Our target is the AsnC/Lrp transcription regulator ligand binding domain-containing protein from Rickettsia.

Target sequence: MKKKENEQIYKTAFQGLSYIVIRFKKIDFDIILPFIKKFINLDKSCVHIYTDSFLVNIAIMIPELREKVIPFLKKTKSPYLKEIQALNH

Starting nanobody, numbered sequentially along the chain: QVQLVESGGGLVQAGDSLRLSCAASGRTGSLRYMGWFRQAPGKERERVASIVLSSGTTDYADSVKGRFTISRDNAKRTLYLQMNTLKPEDTAVYYCAALDIRLNDYWGQGTQVTVSS

The two are predicted to dock like this:
Amino acid sequence: MKKKENEQIYKTAFQGLSYIVIRFKKIDFDIILPFIKKFINLDKSCVHIYTDSFLVNIAIMIPELREKVIPFLKKTKSPYLKEIQALNH
Amino acid sequence: QVQLVESGGGLVQAGDSLRLSCAASGRTGSLRYMGWFRQAPGKERERVASIVLSSGTTDYADSVKGRFTISRDNAKRTLYLQMNTLKPEDTAVYYCAALDIRLNDYWGQGTQVTVSS
Repeated sequence: MKKKENEQIYKTAFQGLSYIVIRFKKIDFDIILPFIKKFINLDKSCVHIYTDSFLVNIAIMIPELREKVIPFLKKTKSPYLKEIQALNH
Repeated sequence: QVQLVESGGGLVQAGDSLRLSCAASGRTGSLRYMGWFRQAPGKERERVASIVLSSGTTDYADSVKGRFTISRDNAKRTLYLQMNTLKPEDTAVYYCAALDIRLNDYWGQGTQVTVSS
């Protein structure tokens, strides 16, 4: 029961943050960084996919943050990493 | 606005092969990922395989690597899971899932796969 509630809370948080990134094309990376670090090490869970997808949204929508995001995409072993790196070149 | 419908589950013997299909309909243009998840009785749902729709890049859980293959047919908007060398521990309800760019997820109804020894 409590595991399921925690997963839903994490999903909702990433959905809200992704809405802000997509809609406003801005986010304070330093403020969200502890949140990213907390969830990026949760291997083998659905939360990993939400974390990766949120980081991909930042990298696509906010070019000035792309270089800050790439190390985290490497940690998530993001299947989008090559695509995002190509946008820099 | 995306509907996913699985098919192809059933009862098979250990060592057999089975192919699952997932038909996607609706507004599929904003989808970022598709994949297969499974849930055995008393266990949490786990990712089995996923595919990035833009690049075709696939990823697999360690427990199925070398035995399962995810693929898709863009023209038919269908996702497949080819399951070879099935084991009793593969017994589960298998779900097709998709994730869009806004992190909305979509799930099928699930299809039962039962592997007897």

Every structure and binding effect here is a computed prediction, and none is an experimental finding.

We begin in the nanobody's CDR3, with Ile101 to Arg. Following this replacement, predicted binding is enhanced, and it becomes the baseline. Either residue hydrogen-bonds to target Asn57 through its backbone, and small shifts elsewhere don't clearly explain the gain.

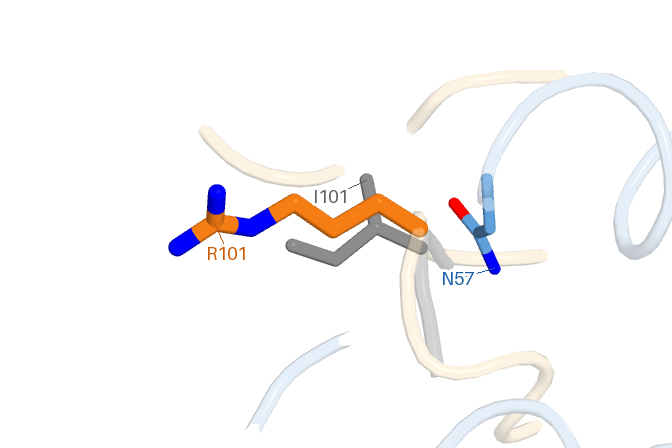
Ile101 to Arg beside target Asn57, with the old side chain gray, the new one orange and target residues blue. These views use one predicted model apiece and draw its polar contacts as dashes; the text follows the consensus of the predictions, so the two can differ.

Round two is Ser54 to Asn, in CDR2. For this replacement, predicted binding is higher, so we keep it. Serine hydrogen-bonds to target Glu83, while asparagine only grazes it, so the contacts offer no explanation.

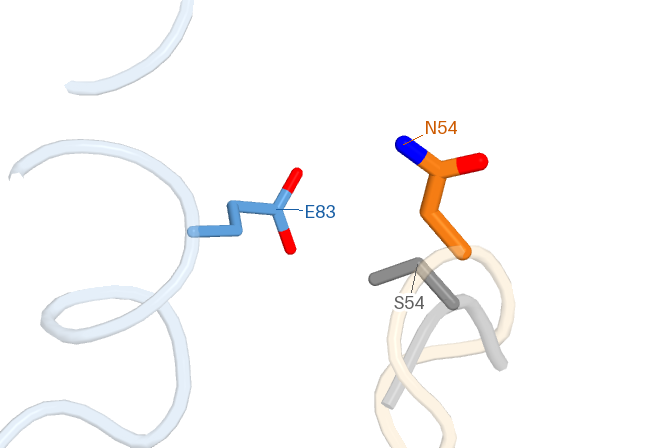
Ser54 to Asn beside target Glu83.

Next come Arg32 to Thr in CDR1 and Arg102 to Lys in CDR3. What they do to predicted binding is weaken it sharply. No reliable pose emerges. Arg32 had hydrogen-bonded to target Ser53 and Asn57 and rested against Tyr80, whereas Arg102 only brushed the target. I suspect position 32, but we can't separate the two.

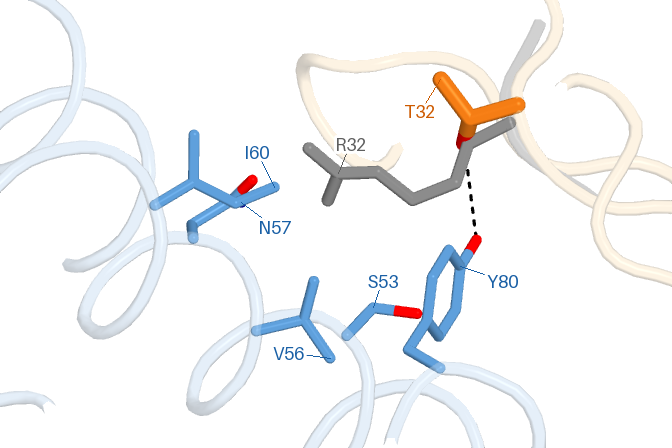
Arg32 to Thr, with target Ser53, Asn57 and Tyr80.

Now take Arg102 to Phe. Honestly, this mutant looks like a big step backward in the model. The ring does settle against target Tyr19 and Ile22. But the nanobody's framework Phe37 loses target Cys46 and Ile49, and its Leu103 loses target Phe54. Perhaps the new patch costs packing elsewhere.

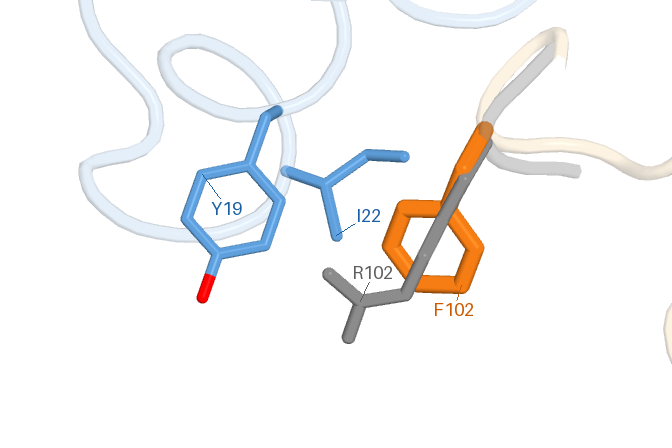
Arg102 to Phe, with target Tyr19 and Ile22.

Round five is Leu99 to Trp, in CDR3. Following it, predicted binding is greatly reduced. Leucine lay against target Tyr50, and with tryptophan the model cannot place the nanobody convincingly. This baseline may not accommodate the larger ring.

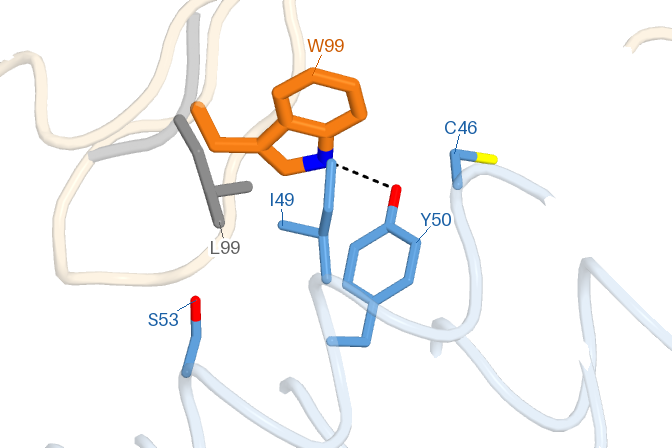
Leu99 to Trp, with target Ile49 and Tyr50.

Then we have Arg32 to Ile by itself. For this replacement, predicted binding is far lower, with no dependable pose. Isoleucine is shorter and its side chain cannot hydrogen-bond, so arginine's polar reach to target Ser53 and Asn57 probably matters.

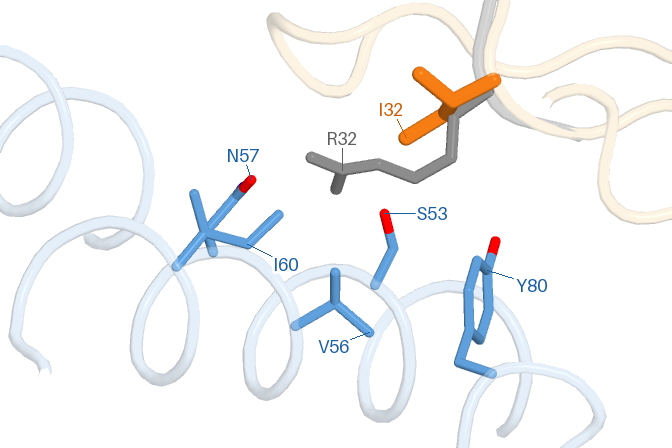
Arg32 to Ile, laid onto the earlier design's pose, with target Ser53, Asn57 and Tyr80.

Round seven is Asn104 to Asp, in CDR3. What it does to predicted binding is weaken it severely, leaving the pose uncertain. Asparagine only skimmed target Gln15, so the contacts don't account for this. The added charge might disturb the loop.

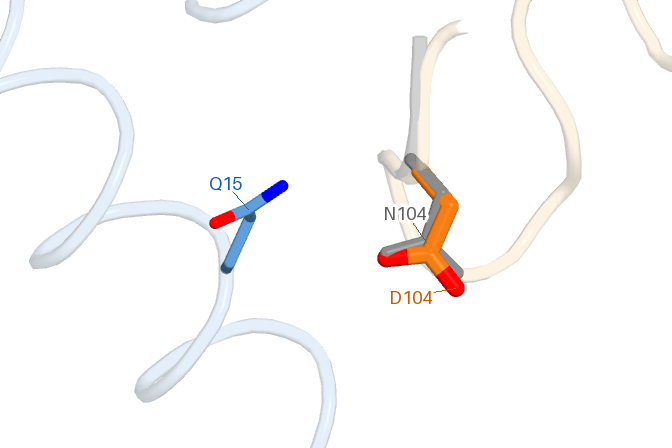
Asn104 to Asp beside target Gln15.

Over in CDR1, we try Tyr33 to Ile. Honestly, the prediction looks like a wash. Tyrosine leans on target Ile49 and isoleucine on target Tyr80, apparently an even trade of hydrophobic contacts. The baseline keeps its tyrosine.

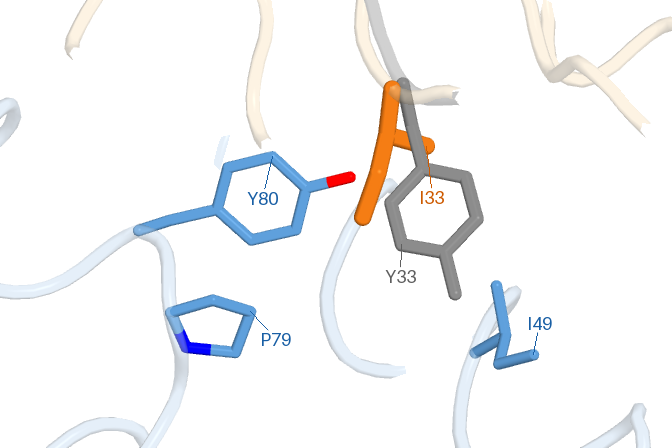
Tyr33 to Ile, with target Ile49 and Tyr80.

Round nine pairs Leu103 to Ile with Asp105 to Ser, both in CDR3. Following these replacements, predicted binding is drastically reduced, and no credible pose remains. Leucine had nestled among target Phe14, Gln15, Ser18, Tyr50, Ser53 and Phe54. Aspartate had a salt bridge to target Lys11 and a hydrogen bond to Tyr50. The altered branching, the lost charge or both could be responsible.

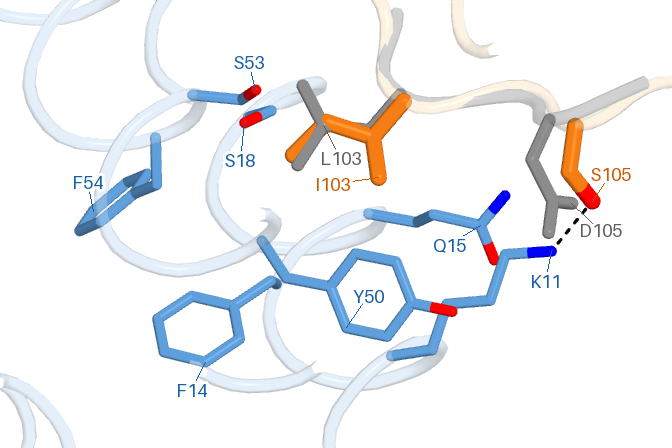
Leu103 to Ile and Asp105 to Ser, with target Lys11, Phe14, Gln15, Tyr50 and Phe54.

Now we combine Tyr33 to Arg with Arg102 to Phe. For this pair, predicted binding is higher, and both enter the baseline. Arg33 keeps tyrosine's contact with target Ile49, adds Pro79, forms a salt bridge with Asp52 and hydrogen-bonds to Ser53. Its long stem and charged tip suit that mixed surface. Phe102 again meets target Tyr19 and Ile22. Since Phe102 alone fared badly, Arg33 makes the difference, though we haven't seen Arg33 without it.

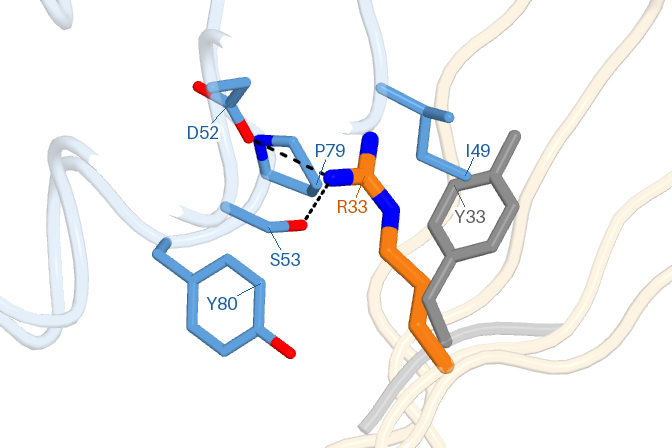
Tyr33 to Arg, with target Ile49, Asp52, Ser53 and Pro79.

Round eleven is Leu103 to Gly. What this does to predicted binding is weaken it. The backbone hydrogen bond to target Gln15 survives, but all of leucine's packing disappears, presumably leaving a hollow between the target's aromatic rings.

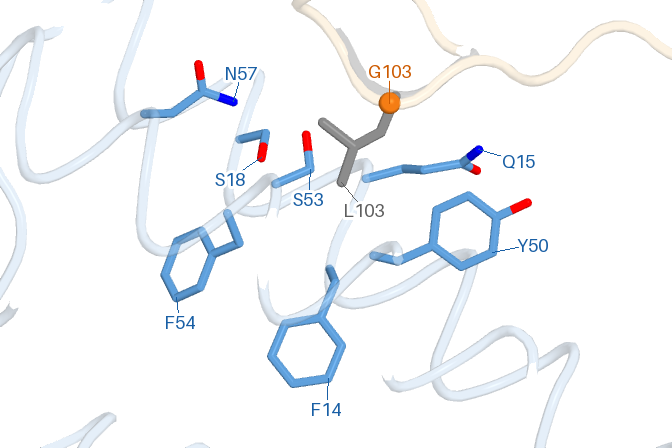
Leu103 to Gly, with target Phe14, Gln15, Tyr50 and Phe54.

Next is Arg33 to Asn. Honestly, this mutant looks like a step backward in the prediction. The pose shifts, and asparagine hydrogen-bonds to target Tyr80 while giving up arginine's contacts, including the salt bridge to Asp52. A short, neutral side chain seems a poor substitute.

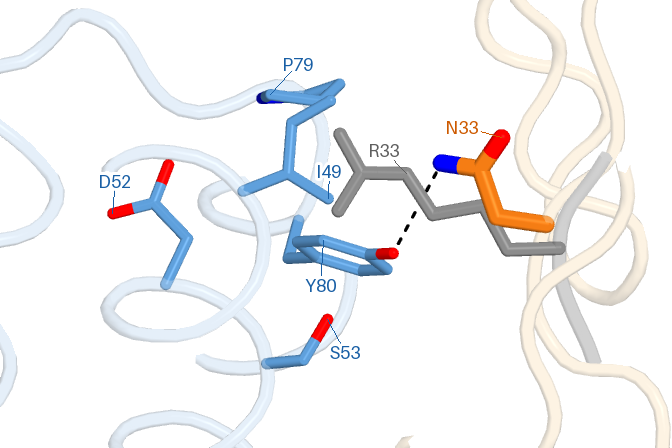
Arg33 to Asn, with target Asp52, Ser53 and Tyr80.

Round thirteen is Val52 to Ser, in CDR2. Following it, predicted binding is reduced. Valine sits against target Pro79 and Tyr80, while serine retains only Tyr80. Those rings probably prefer a fuller, nonpolar partner.

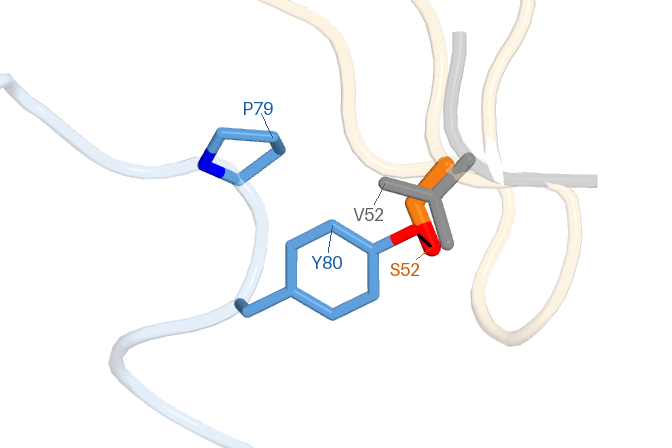
Val52 to Ser, with target Pro79 and Tyr80.

Then come Asp59 to Trp in CDR2 and Phe102 to Trp. For this pair, predicted binding is much lower. Asp59 touched target Pro79, but Trp59 finds no lasting partner. Trp102 reaches the same target Tyr19 and Ile22 as before, while the nanobody's Phe37 loses target Cys46 and Ile49. The bulk gains no new partners, and either replacement could be at fault.

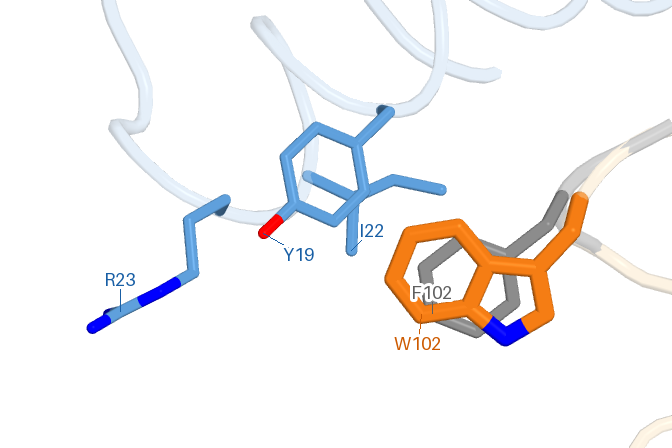
Phe102 to Trp, with target Tyr19, Ile22 and Arg23.

Round fifteen combines Arg32 to Ile with Asp105 to Met. What they do to predicted binding is weaken it greatly. Ile32 loses the hydrogen bond to target Asn57 and hardly reaches Tyr80. Met105 still lies against target Tyr50, but can't reproduce aspartate's hydrogen bond to it or the salt bridge to Lys11. Ile32 was already damaging alone, so methionine's share is unclear.

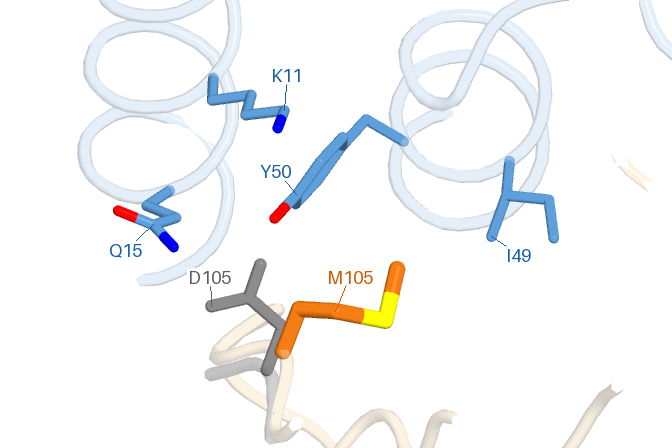
Asp105 to Met, with target Lys11 and Tyr50.

Now consider Val52 to Met. Honestly, the modelled mutant looks like a step backward. Both residues contact target Pro79 and Tyr80, so no lost partner explains it. Taken with the serine result, this suggests that valine's compact, branched shape matters.

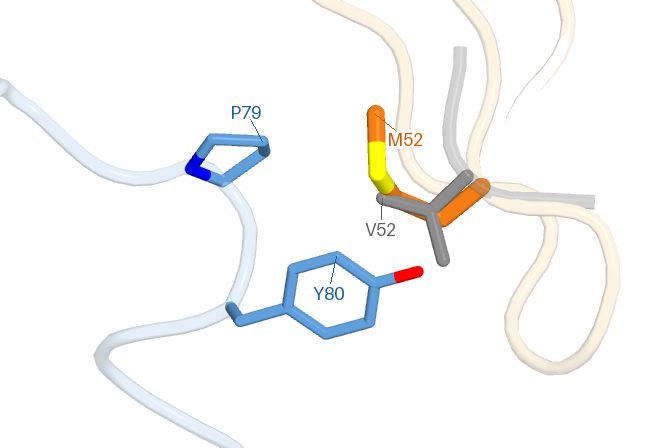
Val52 to Met, with target Pro79 and Tyr80.

Round seventeen is Arg32 to Ser with Asp59 to Gly. Following these replacements, predicted binding is steeply reduced, with no trustworthy pose. We remove both the arginine that reached target Asn57 and Tyr80 and the aspartate that touched Pro79. This fits a need for Arg32, without isolating it.

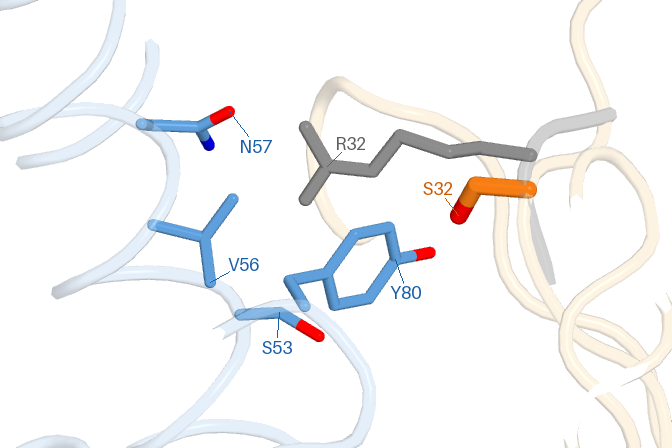
Arg32 to Ser, with target Asn57 and Tyr80.

We return to Leu99 to Trp. For this replacement, predicted binding is now higher, and we keep it. Where leucine met only target Tyr50, tryptophan covers Ile49 as well and hydrogen-bonds to Tyr50. Framework Arg47 also comes against target Ile49. Since round five, the baseline has gained only Arg33 and Phe102, so one or both apparently let the larger ring fit.

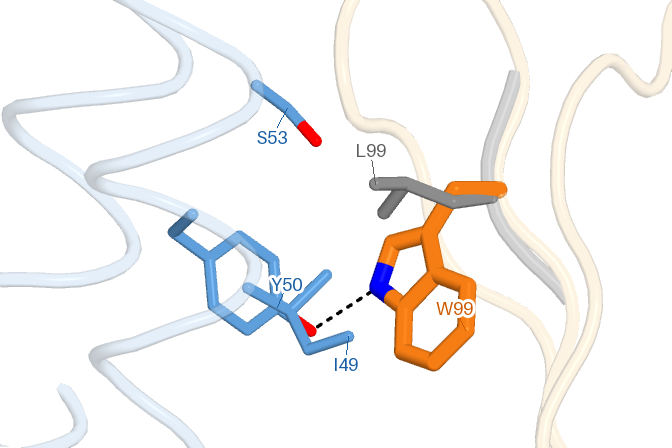
Leu99 to Trp, with target Ile49, Tyr50 and Ser53.

That gives our best design, carrying Tyr33 to Arg, Ser54 to Asn, Leu99 to Trp, Ile101 to Arg and Arg102 to Phe. It is predicted to bind far better than the start, and its interface is modelled with confidence.

Final sequence: QVQLVESGGGLVQAGDSLRLSCAASGRTGSLRRMGWFRQAPGKERERVASIVLNSGTTDYADSVKGRFTISRDNAKRTLYLQMNTLKPEDTAVYYCAAWDRFLNDYWGQGTQVTVSS

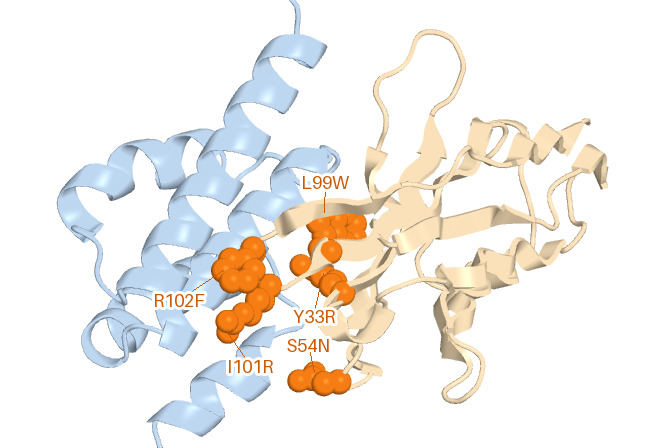
The whole final complex, with the target pale blue, the nanobody pale orange and side chains that differ from the start as orange spheres.

So what does this target want? In CDR1, the predictions favor long, charged side chains: Arg32 reaching target Ser53 and Asn57, and Arg33 pairing with target Asp52. In CDR2, they favor compact Val52 against target Pro79 and Tyr80. In CDR3, they favor Leu103 among target Phe14, Tyr50 and Phe54, and probably an acidic residue at 105 for target Lys11, though that position was never changed alone. Arg101 and Asn54 are favored for reasons the contacts leave open. The framework also takes part, with Phe37 against target Cys46 and Ile49.

Aromatic rings depend on their company. Phe102, against target Tyr19 and Ile22, is tolerated alongside Arg33, and Trp99, against target Ile49 and Tyr50, helps once both are present. The predictions argue against replacing Arg32, shortening Arg33, resizing Val52, stripping the side chain from Leu103 or putting aspartate at 104.